Mutating a minibinder against a Marinomonas TfoX domain

The target is a TfoX N-terminal domain-containing protein from an unclassified Marinomonas, possibly just one domain of it: MKYETALVERIRSLLDSDFEMQEKEMFGGYCFLLNRHMCIGVIGNSLLTRIGPDHYSKSLAQNYVKQFDYAGRPMADVVCVEAELIETNEELESWLEKGLSFVKSLPEKGAPSEKVA

The starting design is an 87-residue helical minibinder: NKKLKRKKKILKIMKKDIKNFGEDEEDPIEMLKKSLEAVEENFEEELKRLEGEEEDEEDEEDAREIRELIKEIIRKIEKHDRRRRRQ

In silico complex, binder last:
């Protein structure tokens, strides 16, 4: 697995601590999941954010935004930005919010109803 | 063959990933399925290219391993889907 722990910690510190998010290694990196949906990730020192179809093309028009392609095909609705090109915490928070907003718009129905005691 | 070696590496990552997915995490499974489709397509393209070349024992072994990895990942996906349906 290949990701900068410092970037993961920085992202974790900026996420809302009032809501529990899942974290796990995925796609060769380290990912954050909200409501069991992948929303934010780290590969090397690059930020992955799942911004959704509505913002995908606009985000890629920016010079520093790339597609994420680890398997030979761009991953749908996910963009990749090198952390060195994100100059401020406010700019980083803006990218994180785009991923959180998209994932929050997705259906939550898919969670198991069983509650094992 | 670097292309075959890269595909093996990606497939090993996918095999590790699916083991870590929760039973109720349909979204990561669907993302992984799309990635597997890409690897399968690229693998078949590489096999067609290699048909015009002399047999290479290392390439044949890599191809066999890739086929086995794909089968393992598909079985794990099916097992994951069965567990989810039991909810």
């Amino acid at each position: 697995m290949k990701y900068e722990t410092a970037l993961v910690e920085r992202i974790r510190s900026l996420l809302d601590s009032d809501f529990e998010m899942q974290e796990k290694e995925m796609f060769g990196g380290y990912c954050f999941l909200l409501n069991r949906h992948m929303c934010i990730g780290v590969i090397g020192n690059s930020l992955l954010t799942r911004i959704g179809p509505d913002h995908y093309s606009k985000s890629l028009a920016q010079n520093y935004v790339k597609q994420f392609d680890y398997a030979g095909r761009p991953m749908a609705d996910v963009v990749c930005v090198e952390a060195e090109l994100i100059e401020t915490n406010e700019e980083l928070e803006s990218w994180l919010e785009k991923g959180l907003s998209f994932v929050k718009s997705l259906p939550e129905k898919g969670a198991p109803s069983e509650k094992v005691a | 063959n670097k292309k075959l070696k890269r595909k093996k590496k990606i497939l090993k990552i996918m095999k590790k990933d699916i083991k870590n997915f929760g039973e109720d995490e349909e979204d990561p499974i669907e993302m992984l399925k799309k990635s597997l489709e890409a690897v399968e397509e690229n693998f078949e393209e590489e096999l067609k290219r290699l048909e015009g070349e002399e047999e290479d024992e290392e390439d044949e072994e890599d191809a066999r391993e890739i086929r086995e990895l794909i089968k393992e990942i598909i079985r794990k996906i099916e097992k994951h889907d069965r567990r989810r349906r039991r909810q």

The site on the target includes a hydrophobic patch around M26, F27 and M38, a loop running through Y70, A71 and R73, and the basic residues K24, R36 and R50. The binder meets it with its first two helices and the loop between them. All structures and outcomes here are computed, and none has been measured. Each trial mutates the baseline, meaning the best design so far.

1. Problem: What does F21L+E41D+L47M do? Binder F21 rests on target M26, E41 forms a salt bridge with target R73, and L47 has no steady contact. Solution: Computed binding goes down. L21 and D41 keep the same partners, and binder M14 and L32 pick up target Y70 and F27, but binder M31 loses target R50. The smaller side chains may fit less snugly, though no single mutation can be blamed.

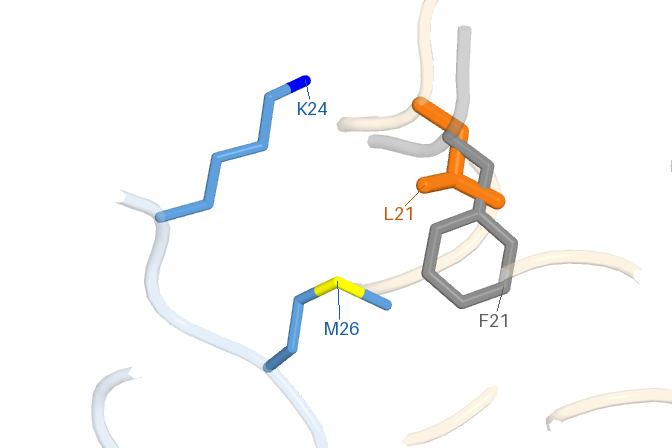
F21L near target K24 and M26, with the old side chain gray, the new one orange and target residues blue. Each close-up shows one of several predicted models, with close polar atoms joined by dashes; the text goes by what most predictions agree on, which may be fewer bonds.

2. Problem: How does I10V+M14I+E37Q fare? Binder I10 packs against target Y70 and A71, M14 grazes both, and E37 pairs with target R73. Solution: The set is predicted to be very damaging, and no reliable binding arrangement emerges. Glutamine cannot form a salt bridge, so the lost charge opposite R73 is a plausible cause.

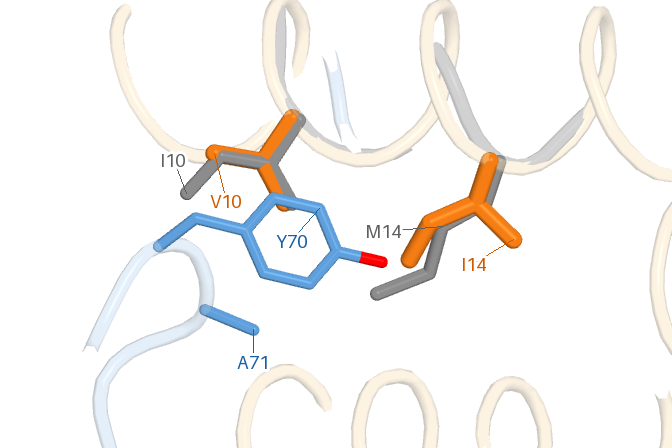
I10V and M14I overlaid on the baseline pose, beside target Y70 and A71.

3. Problem: What follows from I13D+E37D+A38R? Binder I13 lies against target F27 and G28, while E37 and A38 both meet target R73. Solution: Computed binding falls sharply, leaving the binder's placement uncertain. Aspartate brings charge to a hydrophobic contact, and the new arginine may repel R73.

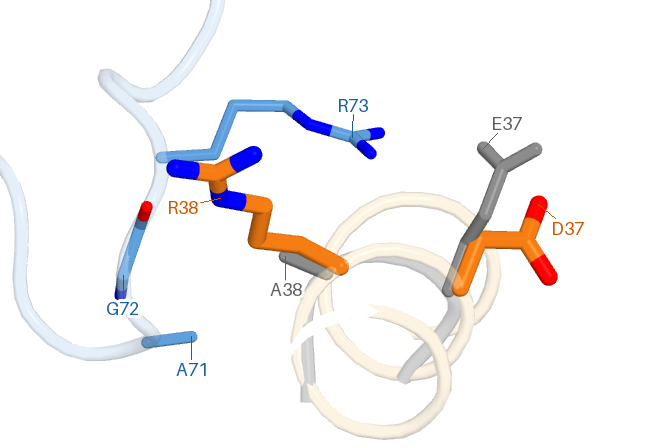
A38R and E37D overlaid on the baseline pose, near target A71, G72 and R73.

4. Problem: What about N1S+D27Q+S35D? Binder N1 has no steady partner, and S35 touches target Y70. D27 touches target H37, hydrogen-bonds to the M38 backbone and pairs with R50. Solution: The variant is far inferior by the score and cannot be placed reliably. Removing the charge facing R50, or adding one against Y70's ring, could be responsible.

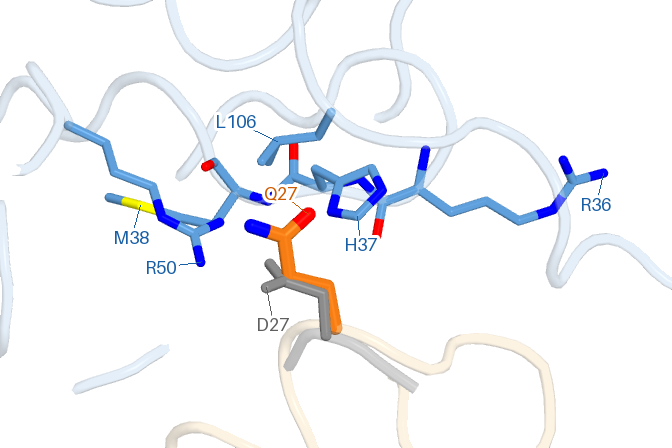
D27Q overlaid on the baseline pose, near target H37, M38 and R50.

5. Problem: How does I10V+G52R+E78R compare? Binder I10 sits on target Y70 and A71, while G52 and E78 make no steady contact. Solution: The set is predicted to be advantageous and becomes the baseline. V10 keeps both partners, and binder R6 gains a hydrogen bond to the Y70 backbone. Neither new arginine engages the target. The smaller valine may let the first helix settle differently, and R52 may favor a helix more than glycine does, but the credit belongs to the set.

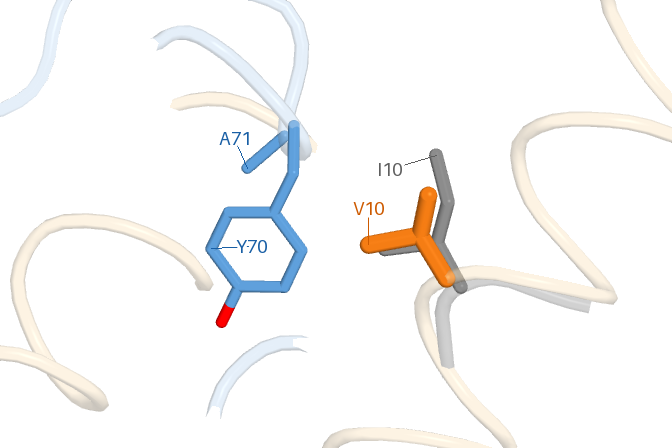
I10V beside target Y70 and A71.

6. Problem: What happens with I13K+D17E+P28A? Binder I13 covers target F27 and G28, D17 touches target M26 and hydrogen-bonds to the F27 backbone, and P28 rests on M26. Solution: These mutations are predicted to destabilize the complex severely, and its geometry is unresolved. Position 13 again receives a charge at a hydrophobic contact, and glutamate may be too long for D17's hydrogen bond.

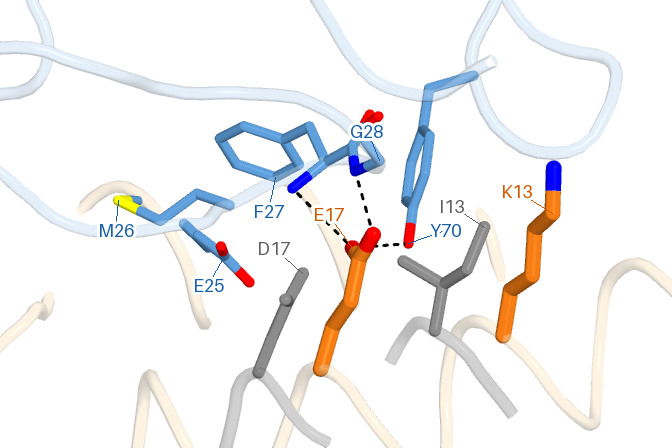
D17E and I13K near target M26, F27 and G28.

7. Problem: Where does D24E+K34Y+V39N lead? Binder D24 pairs with target R36, K34 brushes target R73, and V39 packs against target A71. Solution: Computed binding drops steeply, with no trustworthy arrangement. E24 keeps its charge but changes its reach, and polar asparagine probably suits alanine's methyl group less well than valine does.

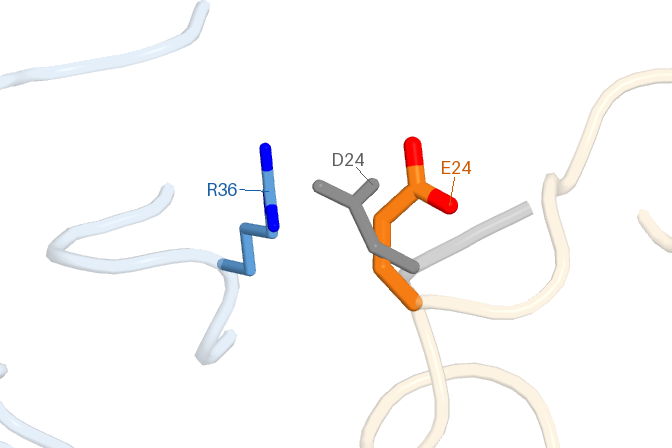
D24E beside target R36.

8. Problem: What is the effect of D27R+A38E+E41Q? Binder D27 engages target H37, M38 and R50, while A38 and E41 meet target R73. Solution: The combination is predicted to be strongly deleterious, and the binder finds no definite position. R27 would put a positive charge opposite R50, and Q41 gives up a salt bridge that E38 may be poorly placed to replace.

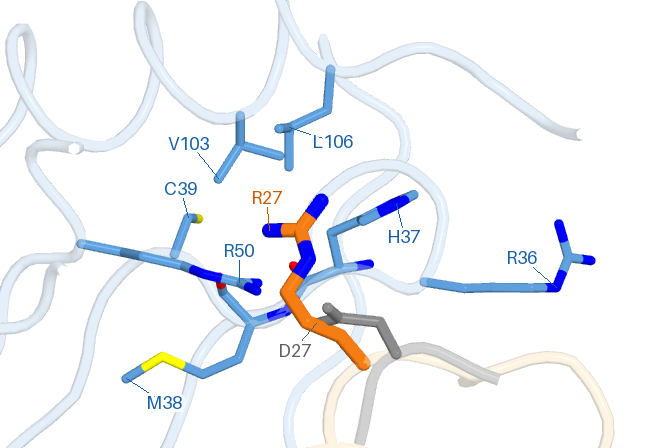
D27R overlaid on the baseline pose, near target R36, H37, M38 and R50.

9. Problem: What does K16R+E26Y+P28A change? Binder K16 pairs with target E25, E26 skims target K109, and P28 touches target M26. Solution: The set is predicted to be neutral, and the baseline stays. R16 and A28 only brush their partners, while Y26 packs against target G110 and A111. Binder D27 trades its hydrogen bond to the M38 backbone for one to H37. Gains and losses may cancel, and P28A looks an unlikely sole cause of trial 6's result.

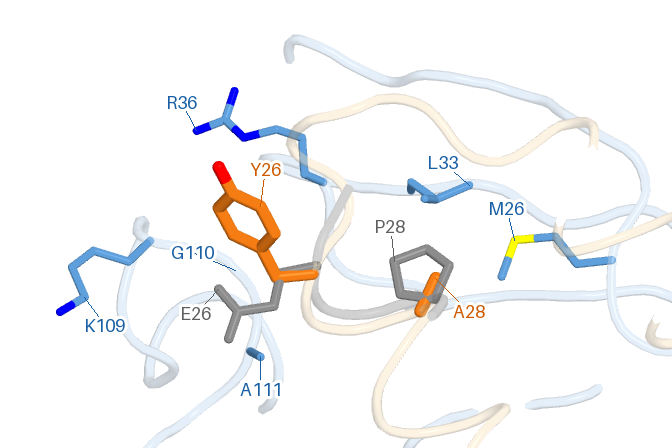
E26Y and P28A near target M26, K109, G110 and A111.

10. Problem: How does I18V+E25L+D27M turn out? Binder I18 has no steady contact, E25 pairs with target K24 and touches R36, and D27 pairs with target R50. Solution: It is far inferior by the score, with no dependable placement. Hydrophobic side chains replace acids facing basic residues, which probably leaves those target charges poorly compensated.

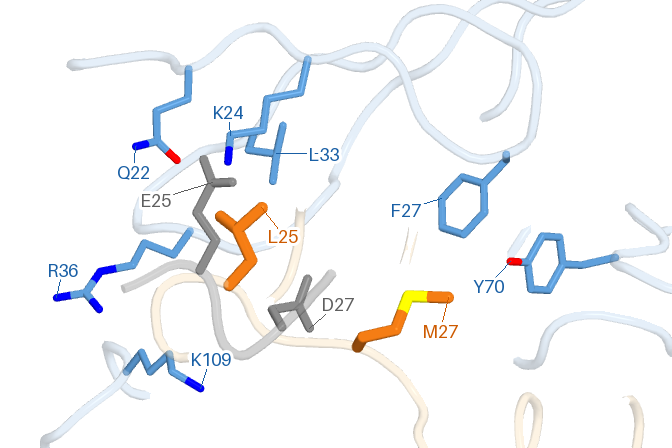
E25L and D27M, with target K24, L33 and R36 among the residues drawn.

11. Problem: What comes of M14F+D17N+N20D? Binder M14 lightly touches target Y70 and A71, while D17 and N20 hydrogen-bond to the backbone of target F27 and K24, respectively. Solution: A large loss of binding is predicted, and the arrangement is uncertain. Swapping acid and amide changes which groups can donate hydrogen bonds, and phenylalanine may crowd position 14.

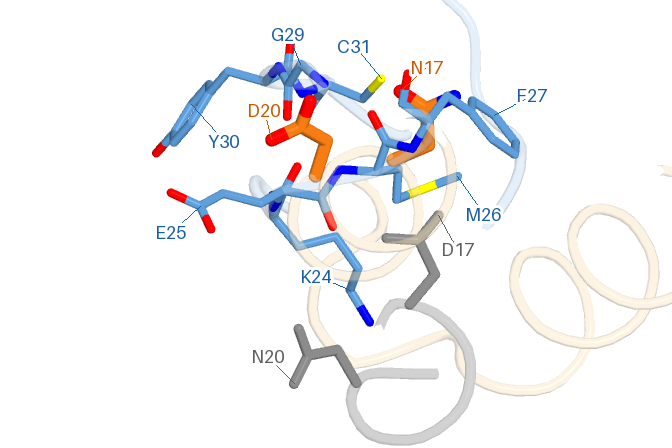
D17N and N20D overlaid on the baseline pose, along target K24 to F27.

12. Problem: What does K16F+F21K+E41R bring? Binder K16 pairs with target E25, F21 lies on target M26, and E41 pairs with target R73. Solution: The trio is predicted to be highly damaging and yields no convincing complex. Each mutation plausibly mismatches its partner: a ring faces an acid, a charge faces methionine, and arginine faces arginine.

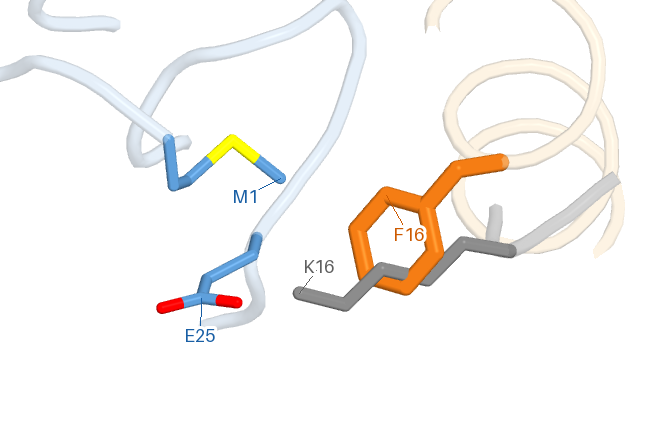
K16F overlaid on the baseline pose, near target M1 and E25.

13. Problem: How does the design respond to D17G+E25D+A38G? Binder D17 meets target M26 and F27, E25 reaches target K24 and R36, and A38 touches target R73. Solution: Computed binding goes down a long way, and no placement is credible. The glycines remove contacting side chains and may loosen both helices, while D25 may fall short of K24.

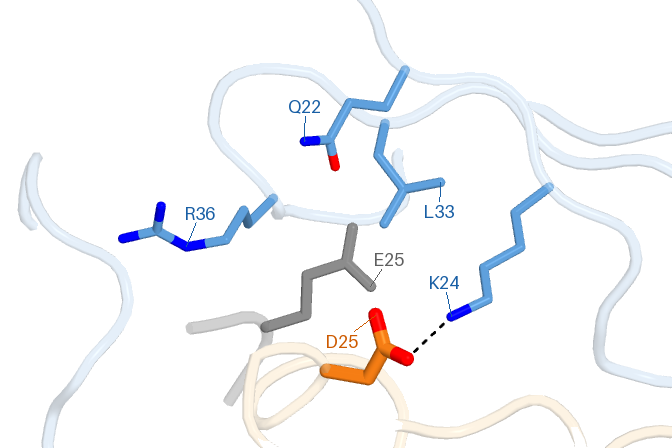
E25D near target Q22, K24, L33 and R36.

14. Problem: What results from K2R+M14I+K71R? Binder M14 grazes target Y70 and A71, and neither lysine has a steady partner. Solution: The set is predicted to be beneficial and is carried forward as the baseline. I14 only brushes Y70, and the arginines stay out of contact. Elsewhere, binder N20 gains a hydrogen bond to the target E25 backbone, F21 reaches target K24, and L32 meets target M26, suggesting an indirect adjustment in fit. With I10V and M14I both now accepted, E37Q becomes the main suspect in trial 2, although the background differs.

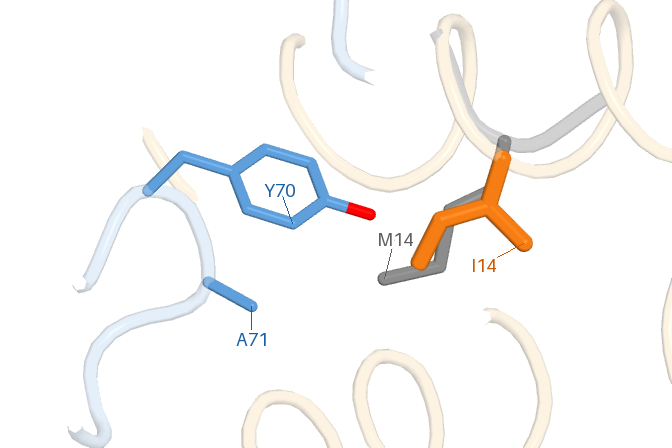
M14I beside target Y70 and A71.

15. Problem: How does V10M+N20E+D27A perform? Binder V10 sits on target Y70 and A71, N20 hydrogen-bonds to the backbone of target K24 and E25, and D27 engages target H37, M38 and R50. Solution: Severe destabilization is predicted, with no reliable geometry. Alanine cannot reproduce D27's polar contacts, and the longer side chains at 10 and 20 may fit poorly.

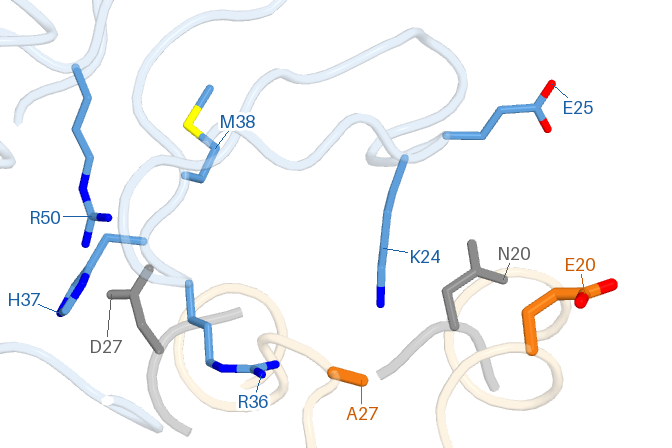
D27A and N20E overlaid on the baseline pose, near target K24, E25, M38 and R50.

16. Problem: What about E55A+E68R+R86A? Binder E55 lies in a loop, E68 and R86 lie in the third helix, and none steadily touches the target. Solution: The variant is far inferior by the score and has no assured placement. Contacts do not explain this. An effect on the binder's fold or overall charge is possible, a reminder that similar losses elsewhere need not arise at the interface.

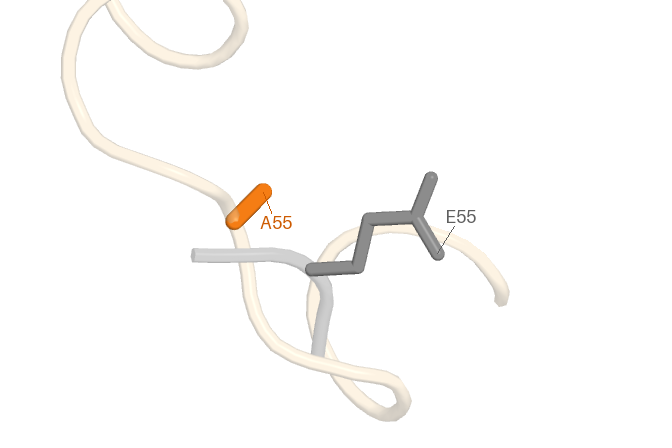
E55A, with no target residue close enough to draw.

17. Problem: What does N20D+E26V+K34V do? Binder N20 bonds to the backbone of target K24 and E25, E26 now pairs with target K109, and K34 makes a backbone hydrogen bond with target R73. Solution: Computed binding declines sharply, and the binder shifts. D20 keeps only the K24 bond, V26 hardly reaches K109, and V34 loses contact. Binder R6 and V10 also lose target Y70, and I13 loses F27. Valines may strain the second helix, and aspartate lacks asparagine's side-chain hydrogen bond donor.

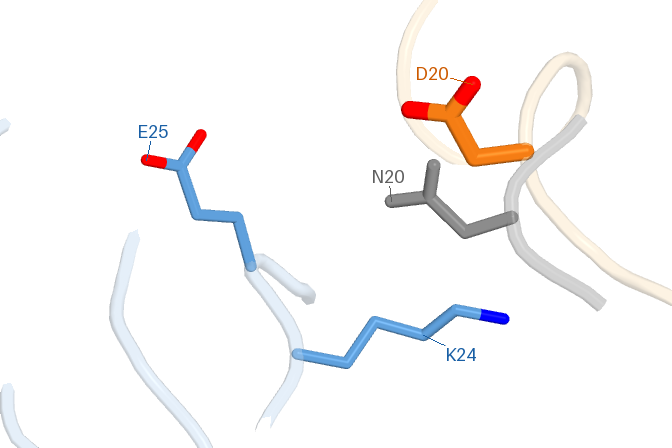
N20D beside target K24 and E25.

18. Problem: How does R6G+E25I+D27Y fare? Binder R6 hydrogen-bonds to the target Y70 backbone, while E25 and D27 pair with target K24 and R50. Solution: The mutations are predicted to be very deleterious, leaving the complex ill-defined. None of the replacements offers the original polar chemistry, and tyrosine may be too bulky at 27.

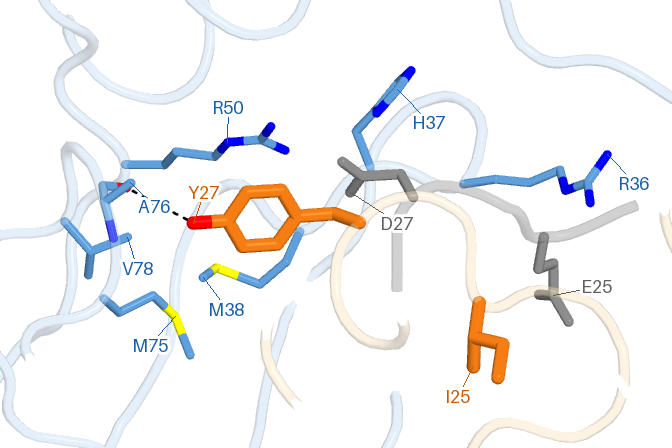
D27Y and E25I near target R36, H37, M38 and R50.

19. Problem: What follows from D24T+L32I+E41D? Binder D24 pairs with target R36, L32 packs against target M26 and F27, and E41 pairs with target R73. Solution: The set is predicted to destabilize the complex greatly. T24 only skims R36, I32 trades M26 for Y70, and D41 loses its contact. Binder I14 and D17 gain contacts around target Y70, but R6 and V10 lose Y70 and I13 loses F27. Since D41 kept its salt bridge in trial 1, the cause is probably a wider rearrangement rather than length alone.

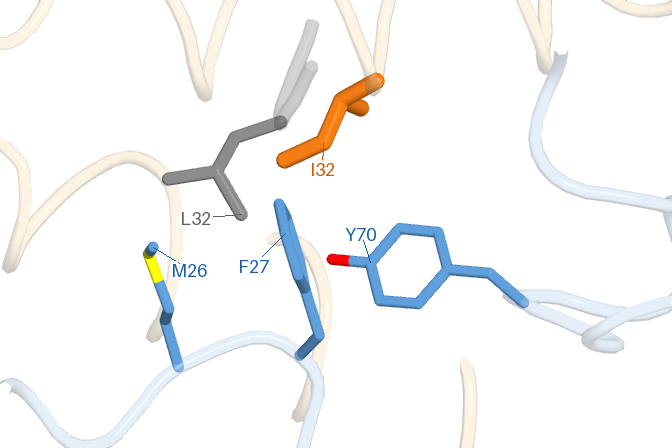
L32I near target M26, F27 and Y70.

The best design overall comes from trial 14. It carries K2R+I10V+M14I+G52R+K71R+E78R and is predicted to bind far better than the start, with a confidently modelled interface: NRKLKRKKKVLKIIKKDIKNFGEDEEDPIEMLKKSLEAVEENFEEELKRLEREEEDEEDEEDAREIRELIREIIRKIRKHDRRRRRQ

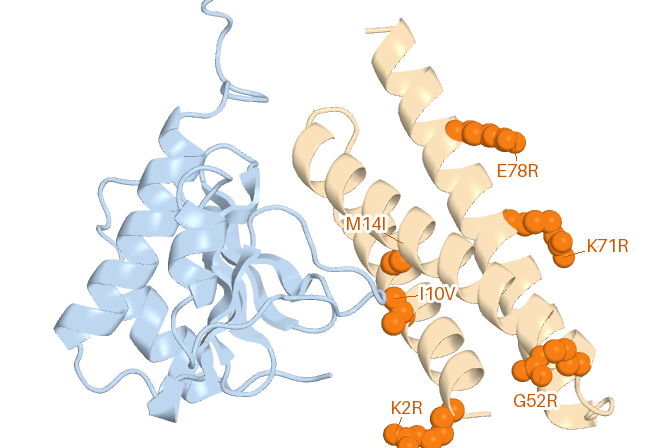
The final complex, with the target pale blue, the binder pale orange and side chains that differ from the start as orange spheres.

The predictions favor a hydrophobic center bordered by well-placed polar groups. Binder I13, F21, M31 and L32 cover the target's M26 and F27 patch, while the compact V10, A38 and V39 meet the loop around Y70 and A71. Binder R6, D17, N20 and N42 hydrogen-bond to the target's backbone, and S35 bonds to Y70.

The target's basic residues appear to want acids: binder D24 for R36, E25 for K24, D27 for R50, and E37 and E41 for R73. Every variant that replaces D27 fares far worse, though each carries other mutations too. Binder K16, E26 and P28 look more adaptable.

The predictions argue against charges in the hydrophobic center, positive groups opposite the target's arginines, and glycines at contacting helix positions. Even small changes to the acids' length deserve caution. Both sets predicted to be beneficial leave those acids alone, combining a modest hydrophobic change near Y70 with arginines away from the interface.